Designing a minibinder against an SsgA family regulator

The target, an SsgA family sporulation and cell division regulator from Phytoactinopolyspora: MERTMVSYPMTLQLLTTPTGARPLPAEFHYYPNDPLAVTILFDSRSEAPVRWVFARELLSDGLDRQAGLGDVSICPVEDEHGLPSIQIQLSSPDGDAFIVAPAEEVEEFLARTWRAVPPGTESSRLNIDLALDALLNGA

The starting binder, 78 residues long: SSGGRLKIKKIEVEKIDDDNYIIHIYLEDGIRLEVPINIKDPSTTRFDDFPIPLSQEDRELIARIMILVVFLLRELRQ

Backbone model:
């Protein structure tokens, strides 16, 4: 069976100061055999991309309201041009990073993931025993 | 530090009330991490109170555990 991951390249804005930002190339990934999660590869064209895993539901909730889980918080904002966006706040011991993504592109990525695995059907793709094994054994 | 991936022995979930749970993550070295979650508002969970420093890989692993546990608990709603 073909198992097609969803891959969506996107240019984000990394907030550097209260008024400053720089473009941050990223890739959004979704794997139908890992249906609860999305992966964002930040700084995707660099030698050291940074990978973060989010709940798919967190990403979609963050389009409408503040939502979070653990060290990730997402909320709707407007970008520097007044266009709808989301702000992704990543927390770490070294401090917080604030990243802005265009809402229209996030919505398109999510729509592609929903065509692959419709919301509410994730359990039909999820092998609970295998998911627990992968989490407990790593790699 | 350079090879620091958490070595998890087992995971247990403790119910506090209908919305609030604690994930107990038992490490092979005897350390137990507690991750309090509210399944209606998981944004209240924070990773900054653990007794050990966490690498980015460790934080990702805990995030994936939380994602799975929240999903399972919501599926079992009572």
């Amino acid at each position: 069976m073909e198992r097609t991951m969803v891959s969506y390249p996107m240019t984000l804005q990394l907030l550097t100061t209260p008024t400053g930002a720089r473009p941050l190339p990223a890739e959004f990934h979704y794997y139908p055999n890992d249906p609860l999660a999305v992966t964002i590869l930040f700084d995707s064209r660099s030698e050291a991309p940074v990978r973060w895993v989010f709940a798919r539901e967190l990403l979609s909730d963050g389009l409408d309201r503040q939502a979070g889980l653990g060290d990730v918080s997402i909320c709707p904002v407007e970008d520097e041009h007044g266009l709808p966006s989301i702000q992704i706040q990543l927390s770490s011991p070294d401090g917080d990073a604030f990243i802005v993504a265009p809402a229209e592109e996030v919505e398109e990525f999510l729509a592609r993931t929903w065509r692959a695995v419709p919301p509410g059907t994730e359990s039909s793709r999820l092998n609970i025993d295998l998911a627990l094994d992968a989490l407990l054994n790593g790699a | 530090s350079s090879g620091g991936r958490l070595k998890i022995k087992k995971i247990e979930v403790e119910k506090i009330d209908d919305d609030n749970y604690i994930i107990h993550i038992y490490l092979e070295d005897g350390i137990r991490l507690e991750v309090p979650i509210n399944i209606k508002d998981p944004s209240t969970t924070r990773f900054d109170d653990f007794p050990i420093p966490l690498s980015q890989e460790d934080r990702e692993l805990i995030a994936r555990i939380m994602i799975l546990v929240v999903f399972l608990l919501r599926e079992l709603r009572q």

The site combined a nonpolar patch (Leu36, Leu126, Ile128, Leu132, Leu135), a strand from Arg51 to Ala55, and a loop from Gly68 to Asp71. The binder approached it mainly with a helix and the preceding loop. All structures and outcomes here were computed, so they describe predicted binding and never a measurement. Three-letter names denote target residues, while names spelled out in full belong to the binder.

Round 1 changed arginine 5 to methionine, phenylalanine 47 to tyrosine, arginine 59 to methionine and isoleucine 65 to methionine. The old residues had, in order, brushed Ala139, rested on Gly70 and Asp71, formed a salt bridge with Asp71, and touched Leu135. The set was computed to be neutral and was not kept. Tyrosine 47 hydrogen bonded to Asp71 through its backbone and reached Ser92 and Pro93, perhaps offsetting the lost salt bridge.

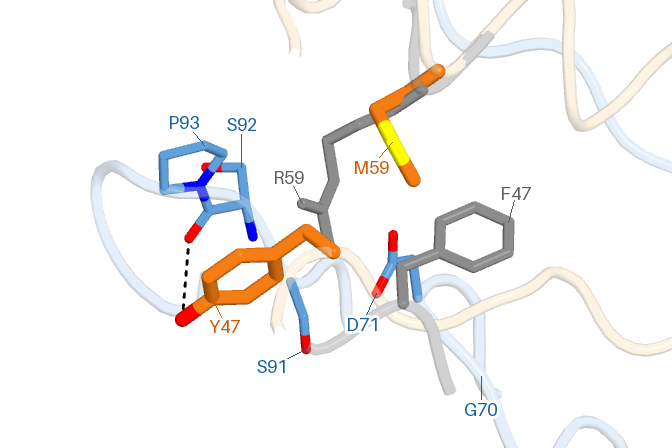
Phenylalanine 47 to tyrosine and arginine 59 to methionine near Asp71 and Pro93, with old side chains gray, new ones orange and target residues blue. Dashes in these pictures mark polar contacts in a single prediction; the text counts only contacts that most of the models share.

Round 2 swapped threonine 45 to alanine, phenylalanine 47 to methionine, glutamine 56 to methionine and glutamate 75 to lysine. Threonine had grazed Gly70, phenylalanine lay on Gly70 and Asp71, glutamine lay on Trp52, and glutamate had no steady partner. Computed to be favorable, this became the best design so far. Alanine 45 formed a backbone hydrogen bond with Gly70, and both methionines kept the earlier packing. Closer pairing of the loops may have helped, though no swap was isolated.

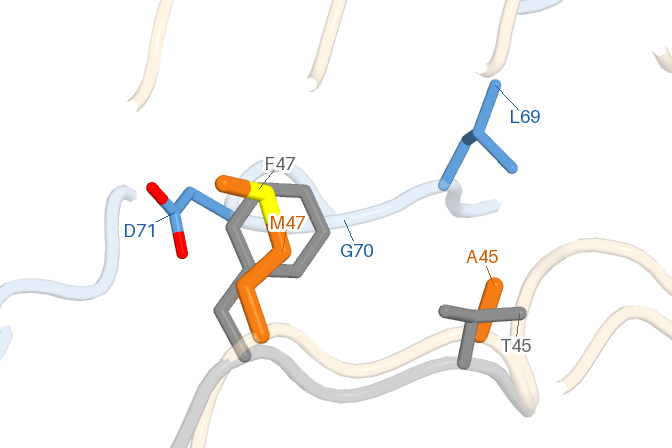
Phenylalanine 47 to methionine and threonine 45 to alanine beside Leu69, Gly70 and Asp71.

Round 3 took methionine 56 to glutamine and methionine 66 to glutamine, at positions touching Trp52 and the Leu69–Gly70 pair respectively. The computed effect was neutral, so both methionines stayed. The binder shifted, and glutamine 56 bonded to the Arg51 backbone while glutamine 66 lost contact. New loop contacts with Glu57 and Leu58 may have balanced lost backbone bonds.

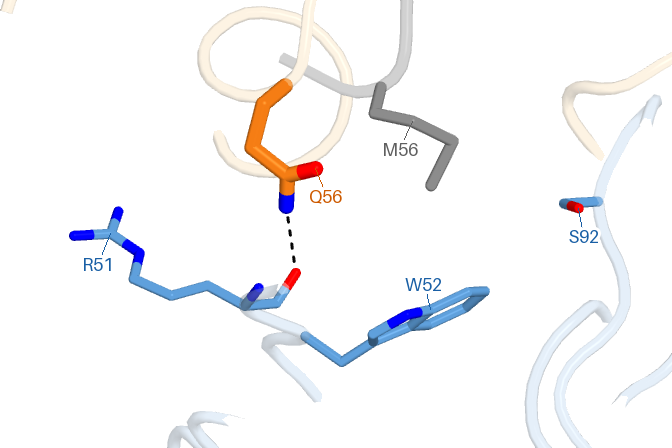
Methionine 56 to glutamine near Arg51 and Trp52.

Round 4 paired isoleucine 37 to phenylalanine with arginine 74 to histidine. The isoleucine had skimmed Leu69, and the arginine had a salt bridge with Glu57. The pair was computed to be favorable and was carried forward. Neither new residue held a steady contact, so the contacts did not explain the gain, but that salt bridge was apparently dispensable.

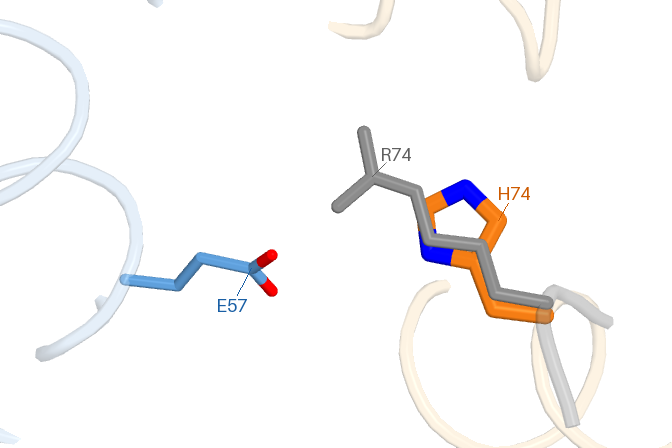
Arginine 74 to histidine opposite Glu57.

Round 5 changed proline 42 to glycine and methionine 47 to asparagine, in the binder's loop. Proline had lightly touched Gly68 and Leu69, and methionine covered Gly70 and Asp71. This was computed to be strongly unfavorable. The binder moved and lost its backbone bonds to Gly68 and Gly70. Glycine is far more flexible than proline, and asparagine offers little nonpolar surface, so the loop may have loosened.

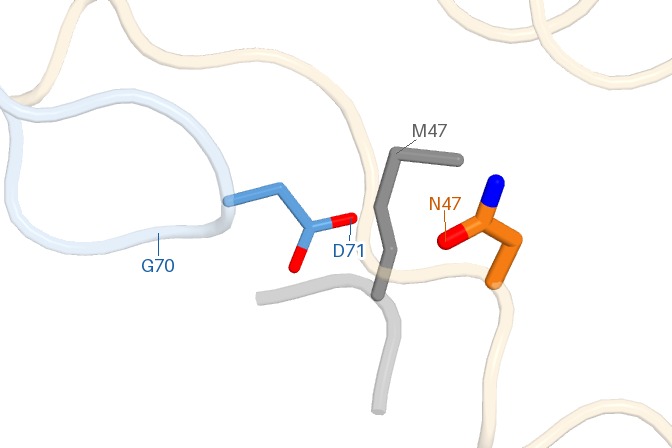
Methionine 47 to asparagine beside Gly70 and Asp71.

In round 6, the swaps were arginine 59 to lysine and glutamate 60 to tyrosine, at helix positions forming salt bridges with Asp71 and Arg51 respectively. The result was computed to be very unfavorable, and no reliable binding arrangement emerged. Lysine retained a positive charge, so the loss of glutamate's negative one seemed the likelier cause.

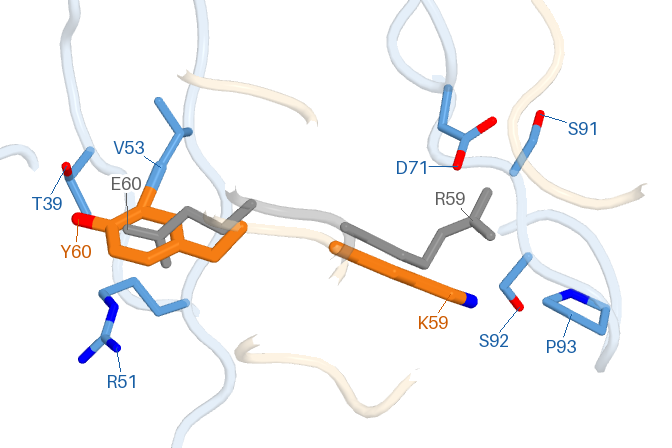
Glutamate 60 to tyrosine and arginine 59 to lysine near Arg51, Val53 and Asp71.

Round 7 combined glutamate 12 to leucine, glutamate 60 to tryptophan, isoleucine 67 to tyrosine and leucine 76 to tryptophan. Position 12 had no steady contact, 60 paired with Arg51, 67 sat against Leu36, Phe54 and Ala55, and 76 touched Leu132. Together they were computed to be highly unfavorable. The binder could not be placed with confidence, possibly because the large rings crowded the helix face while a charge pair disappeared.

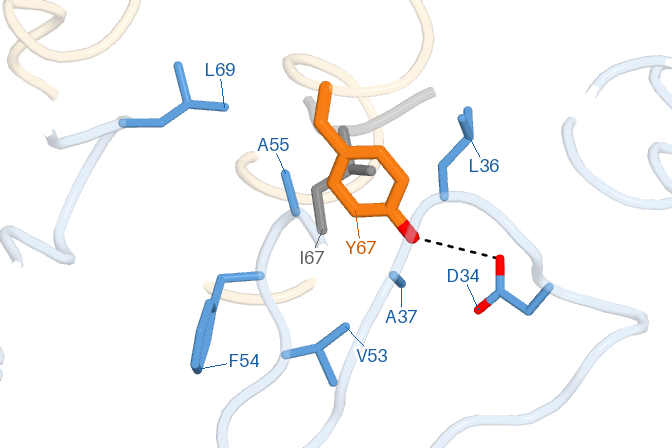
Isoleucine 67 to tyrosine among Leu36, Phe54 and Ala55.

Round 8 returned phenylalanine 37 to isoleucine and changed aspartate 41 to arginine, neither position having a steady target contact. These swaps were computed to be favorable and entered the best design so far. The new side chains made no steady contacts either, but the binder shifted. Proline 42 settled on Glu57 and Leu58, and serine 43 bonded to the Leu69 backbone, replacing earlier loop bonds. Any benefit was probably indirect.

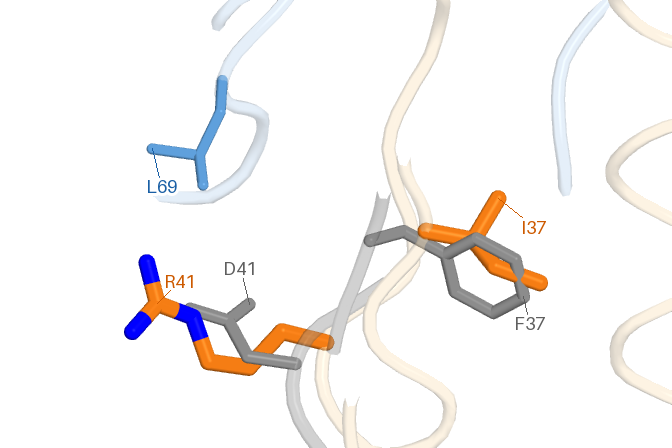
Aspartate 41 to arginine and phenylalanine 37 to isoleucine near Leu69, with the old binder overlaid on the new pose.

Round 9 tried arginine 41 to tyrosine, where there was no steady contact, with isoleucine 67 to tyrosine, at the position against Leu36, Phe54 and Ala55. The pair was computed to be strongly unfavorable. Tyrosine 67 bonded to the Ala55 backbone but left Leu36, and isoleucine 65 and leucine 68 both lost Leu135. The ring may have levered the helix off the nonpolar patch.

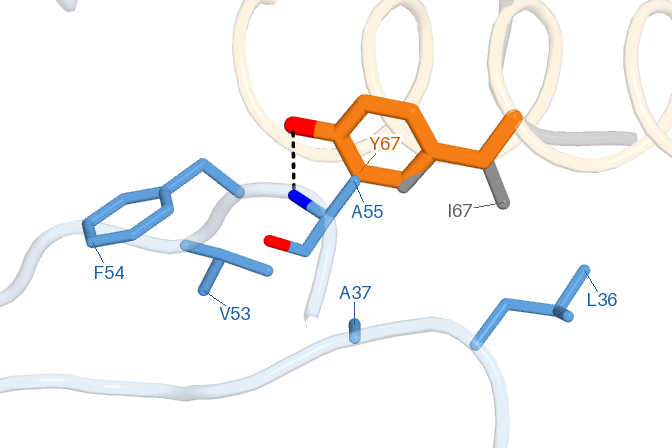
Isoleucine 67 to tyrosine beside Leu36, Ala37 and Ala55.

Round 10 swapped isoleucine 8 to phenylalanine and glutamate 60 to leucine. The first had brushed Leu135 and Leu136, and the second had bridged to Arg51 and touched Val53. The change was computed to be unfavorable by a wide margin. Phenylalanine met Leu136, and leucine lay across Arg51, Trp52 and Val53. Nonpolar packing seemingly could not replace the charge pair.

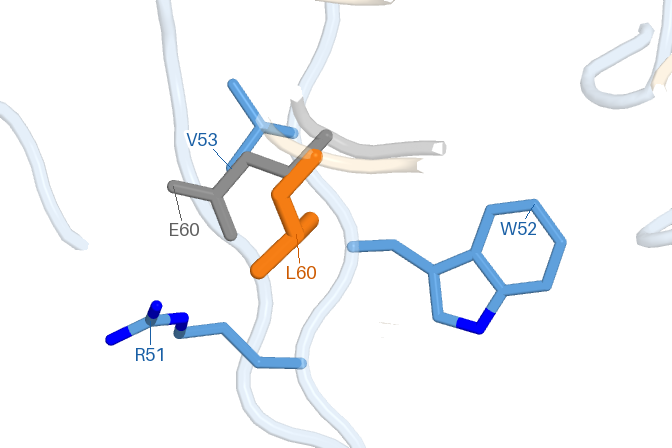
Glutamate 60 to leucine against Arg51, Trp52 and Val53.

Round 11 changed isoleucine 67 to leucine and leucine 68 to tyrosine. Position 67 had touched Leu36, Phe54 and Ala55, and position 68 Leu132 and Leu135. This was computed to be unfavorable. Tyrosine spread over much of the nonpolar patch, but leucine 67 lost Phe54 and methionine 56 lost Trp52. Broader contact in one place may have spoiled the fit elsewhere.

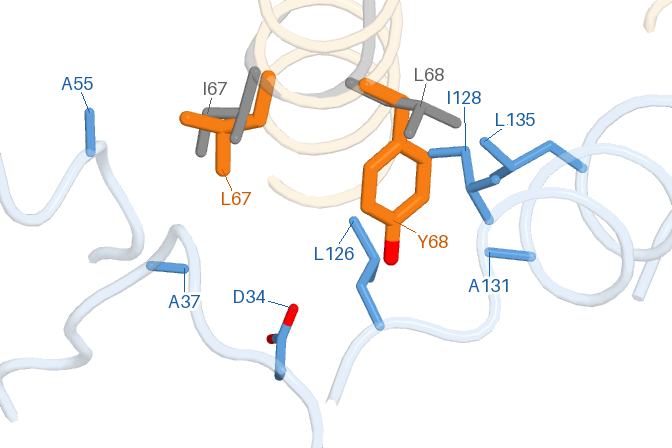
Leucine 68 to tyrosine and isoleucine 67 to leucine near Ala55, Ile128 and Leu135.

Round 12 brought isoleucine 8 to tyrosine, glutamate 60 to leucine, isoleucine 67 to methionine and leucine 72 to phenylalanine. Their former partners included Leu136 (faintly), Arg51, Phe54 and Ile128, in that order. The combination was computed to be very unfavorable and gave no dependable structure of the complex. Losing the Arg51 salt bridge was again a plausible contributor.

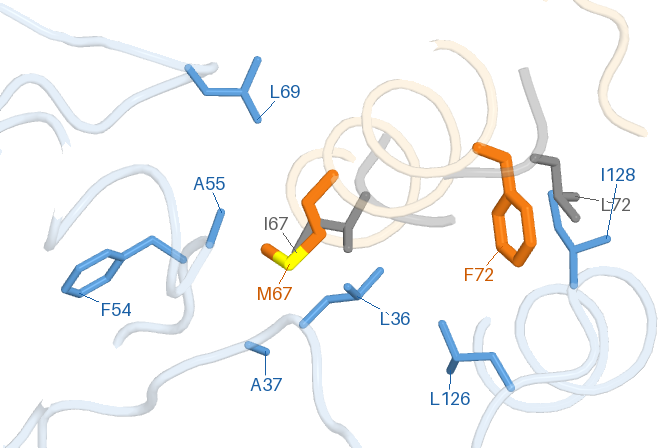
Isoleucine 67 to methionine and leucine 72 to phenylalanine near Leu36, Phe54 and Ile128.

Round 13 swapped proline 42 to tyrosine and arginine 46 to isoleucine. Proline had rested on Glu57 and Leu58, and arginine on Gly70. The outcome was computed to be strongly unfavorable. Both replacements kept that packing, and tyrosine added a hydrogen bond to Glu57, but serine 43 lost its bond to Gly70. Proline's rigidity may have mattered more than an extra bond.

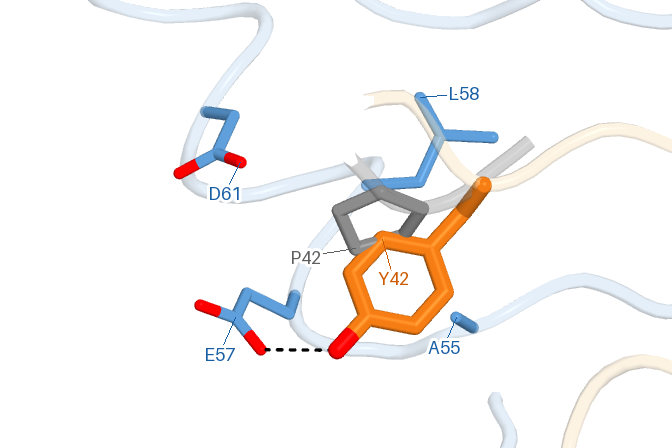
Proline 42 to tyrosine beside Glu57 and Leu58.

In round 14, serine 43 to leucine came with aspartate 48 to tyrosine. Serine had bonded to the backbone of Leu69 and Gly70, while aspartate only grazed Pro93. The two were computed to be highly unfavorable. Leucine made a backbone bond with Gly68 instead, and proline 42 left Glu57 and Leu58. The loop's position probably depended on serine's small size or its hydroxyl.

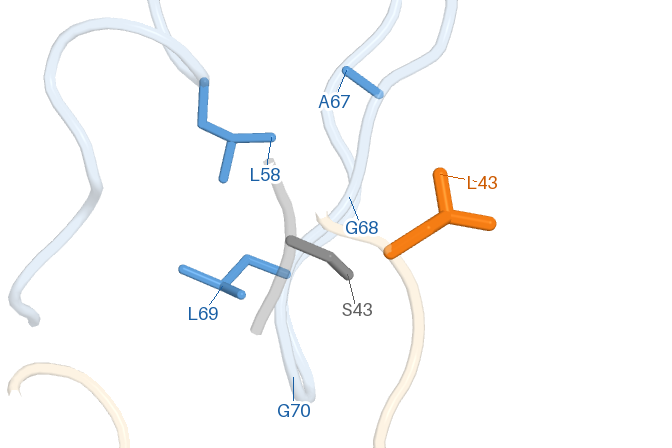
Serine 43 to leucine beside Gly68, Leu69 and Gly70.

Round 15 changed methionine 47 to tyrosine, glutamate 60 to arginine, arginine 64 to alanine and leucine 72 to isoleucine. These had supplied a backbone bond to Asp71, salt bridges with Arg51 and Asp34, and packing on Ile128. Computed to be very unfavorable, the variant had no trustworthy placement. Both salt bridges were removed, and arginine 60 would probably have repelled Arg51.

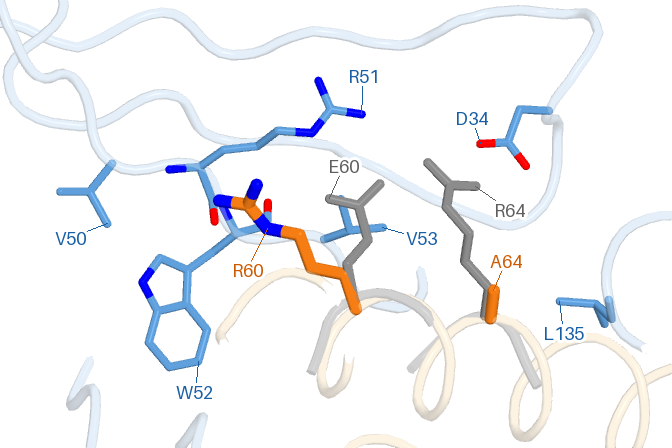
Arginine 64 to alanine and glutamate 60 to arginine near Asp34 and Arg51, overlaid on the earlier pose.

Round 16 combined serine 43 to valine, arginine 46 to glutamate, arginine 64 to glutamine and isoleucine 65 to tyrosine. The loop residues had engaged Leu69 and Gly70, arginine 64 paired with Asp34, and isoleucine touched Leu135. This set was computed to be strongly unfavorable, with the binder's position left uncertain. Disturbing the loop and the helix together may have been too much.

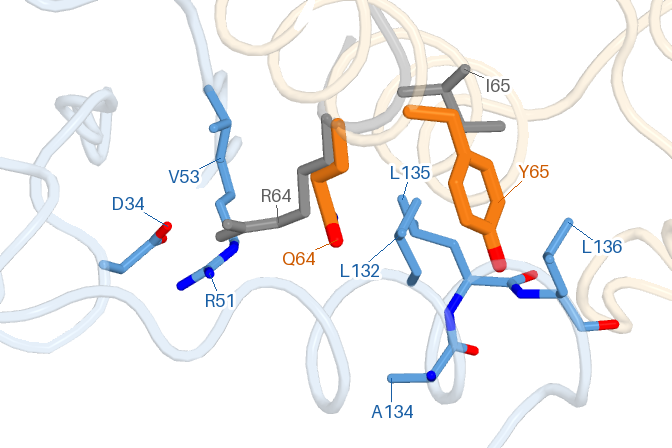
Arginine 64 to glutamine and isoleucine 65 to tyrosine near Asp34 and Leu135, overlaid on the earlier pose.

Round 17 took aspartate 48 to serine and lysine 75 to glutamate, at positions only brushing Pro93 and Ser123 respectively. The swaps were computed to be favorable and were kept. Neither new residue steadily touched the target, although arginine 5 now packed against Gly138. The contacts offered no clear explanation.

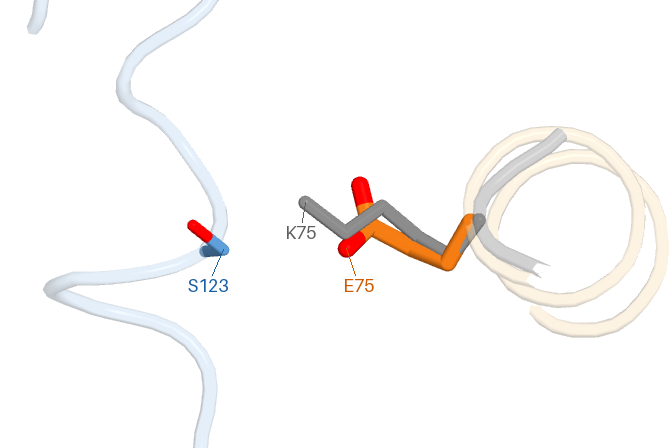
Lysine 75 to glutamate near Ser123.

Round 18 changed proline 42 to aspartate and methionine 47 to alanine. Proline had lain on Glu57 and Leu58, and methionine's backbone had bonded to Asp71. The pair was computed to be unfavorable by a large margin. Both new residues made only glancing contact, and serine 43 lost its bonds to Leu69 and Gly70. The loop may again have loosened, with repulsion from Glu57 perhaps adding to the cost.

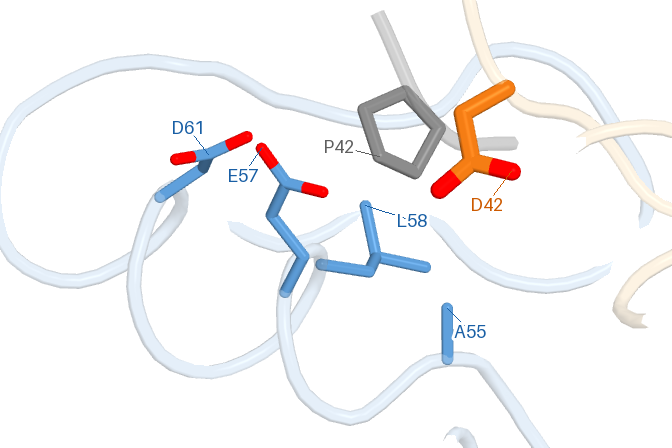
Proline 42 to aspartate near Glu57, Leu58 and Asp61.

Round 19 swapped methionine 47 to proline, arginine 59 to threonine, leucine 68 to phenylalanine and leucine 72 to serine. Methionine had bonded to Asp71, arginine engaged Trp52, Asp71 and Ser91, and the leucines covered Ile128, Leu132 and Leu135. The result was computed to be very unfavorable, and no convincing complex was found. Proline lacks a backbone hydrogen to donate and serine is a poor nonpolar partner, so several anchors probably weakened at once.

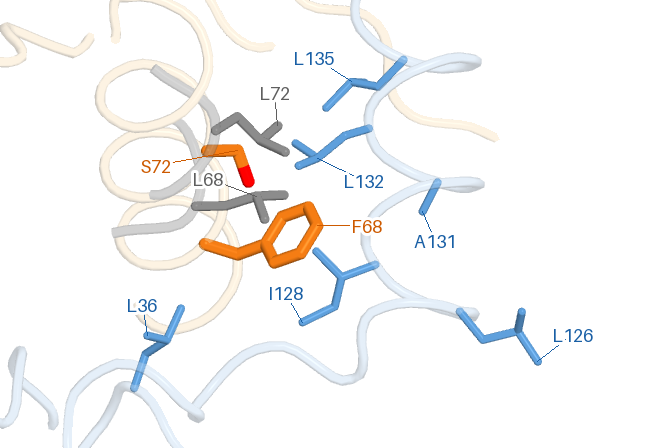
Leucine 68 to phenylalanine and leucine 72 to serine near Ile128, Leu132 and Leu135.

The best design overall came from round 17, with a confidently modelled interface and predicted binding far better than at the start. It carried arginine 41, alanine 45, methionine 47, serine 48, methionine 56 and histidine 74.

Its sequence was: SSGGRLKIKKIEVEKIDDDNYIIHIYLEDGIRLEVPINIKRPSTARMSDFPIPLSMEDRELIARIMILVVFLLHELRQ

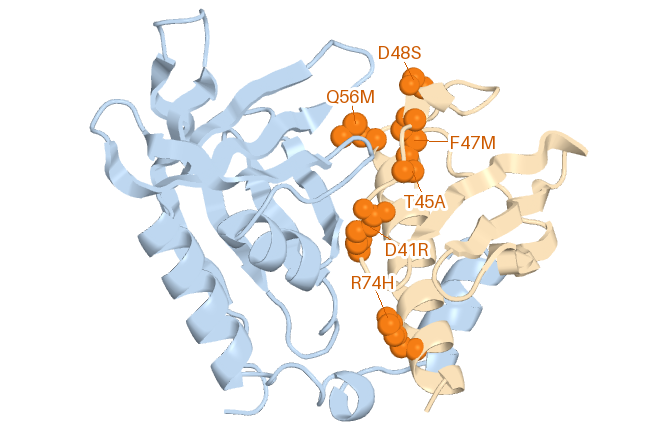
The final complex, with the target pale blue, the binder pale orange and side chains that differ from the start as orange spheres.

The predictions favored a binder loop that hydrogen bonded along Leu69 to Val72, with rigid proline at 42, small residues at 43 and 45, and methionine at 47. On the helix, they favored glutamate 60 opposite Arg51 and arginine 64 opposite Asp34. Methionine 56 and arginine 59 covered Trp52, and the arginine also paired with Asp71, although one variant lost that bridge at no net cost. The nonpolar surface was best served by aliphatic side chains at 61, 65, 67, 68 and 72, alongside phenylalanine 71.

Because swaps always came in groups, the warnings are inferences. The predictions argued against replacing proline 42 or serine 43, removing the charge at 60 or 64, and putting aromatic rings at 67 or 68, even where a larger side chain touched more of the target.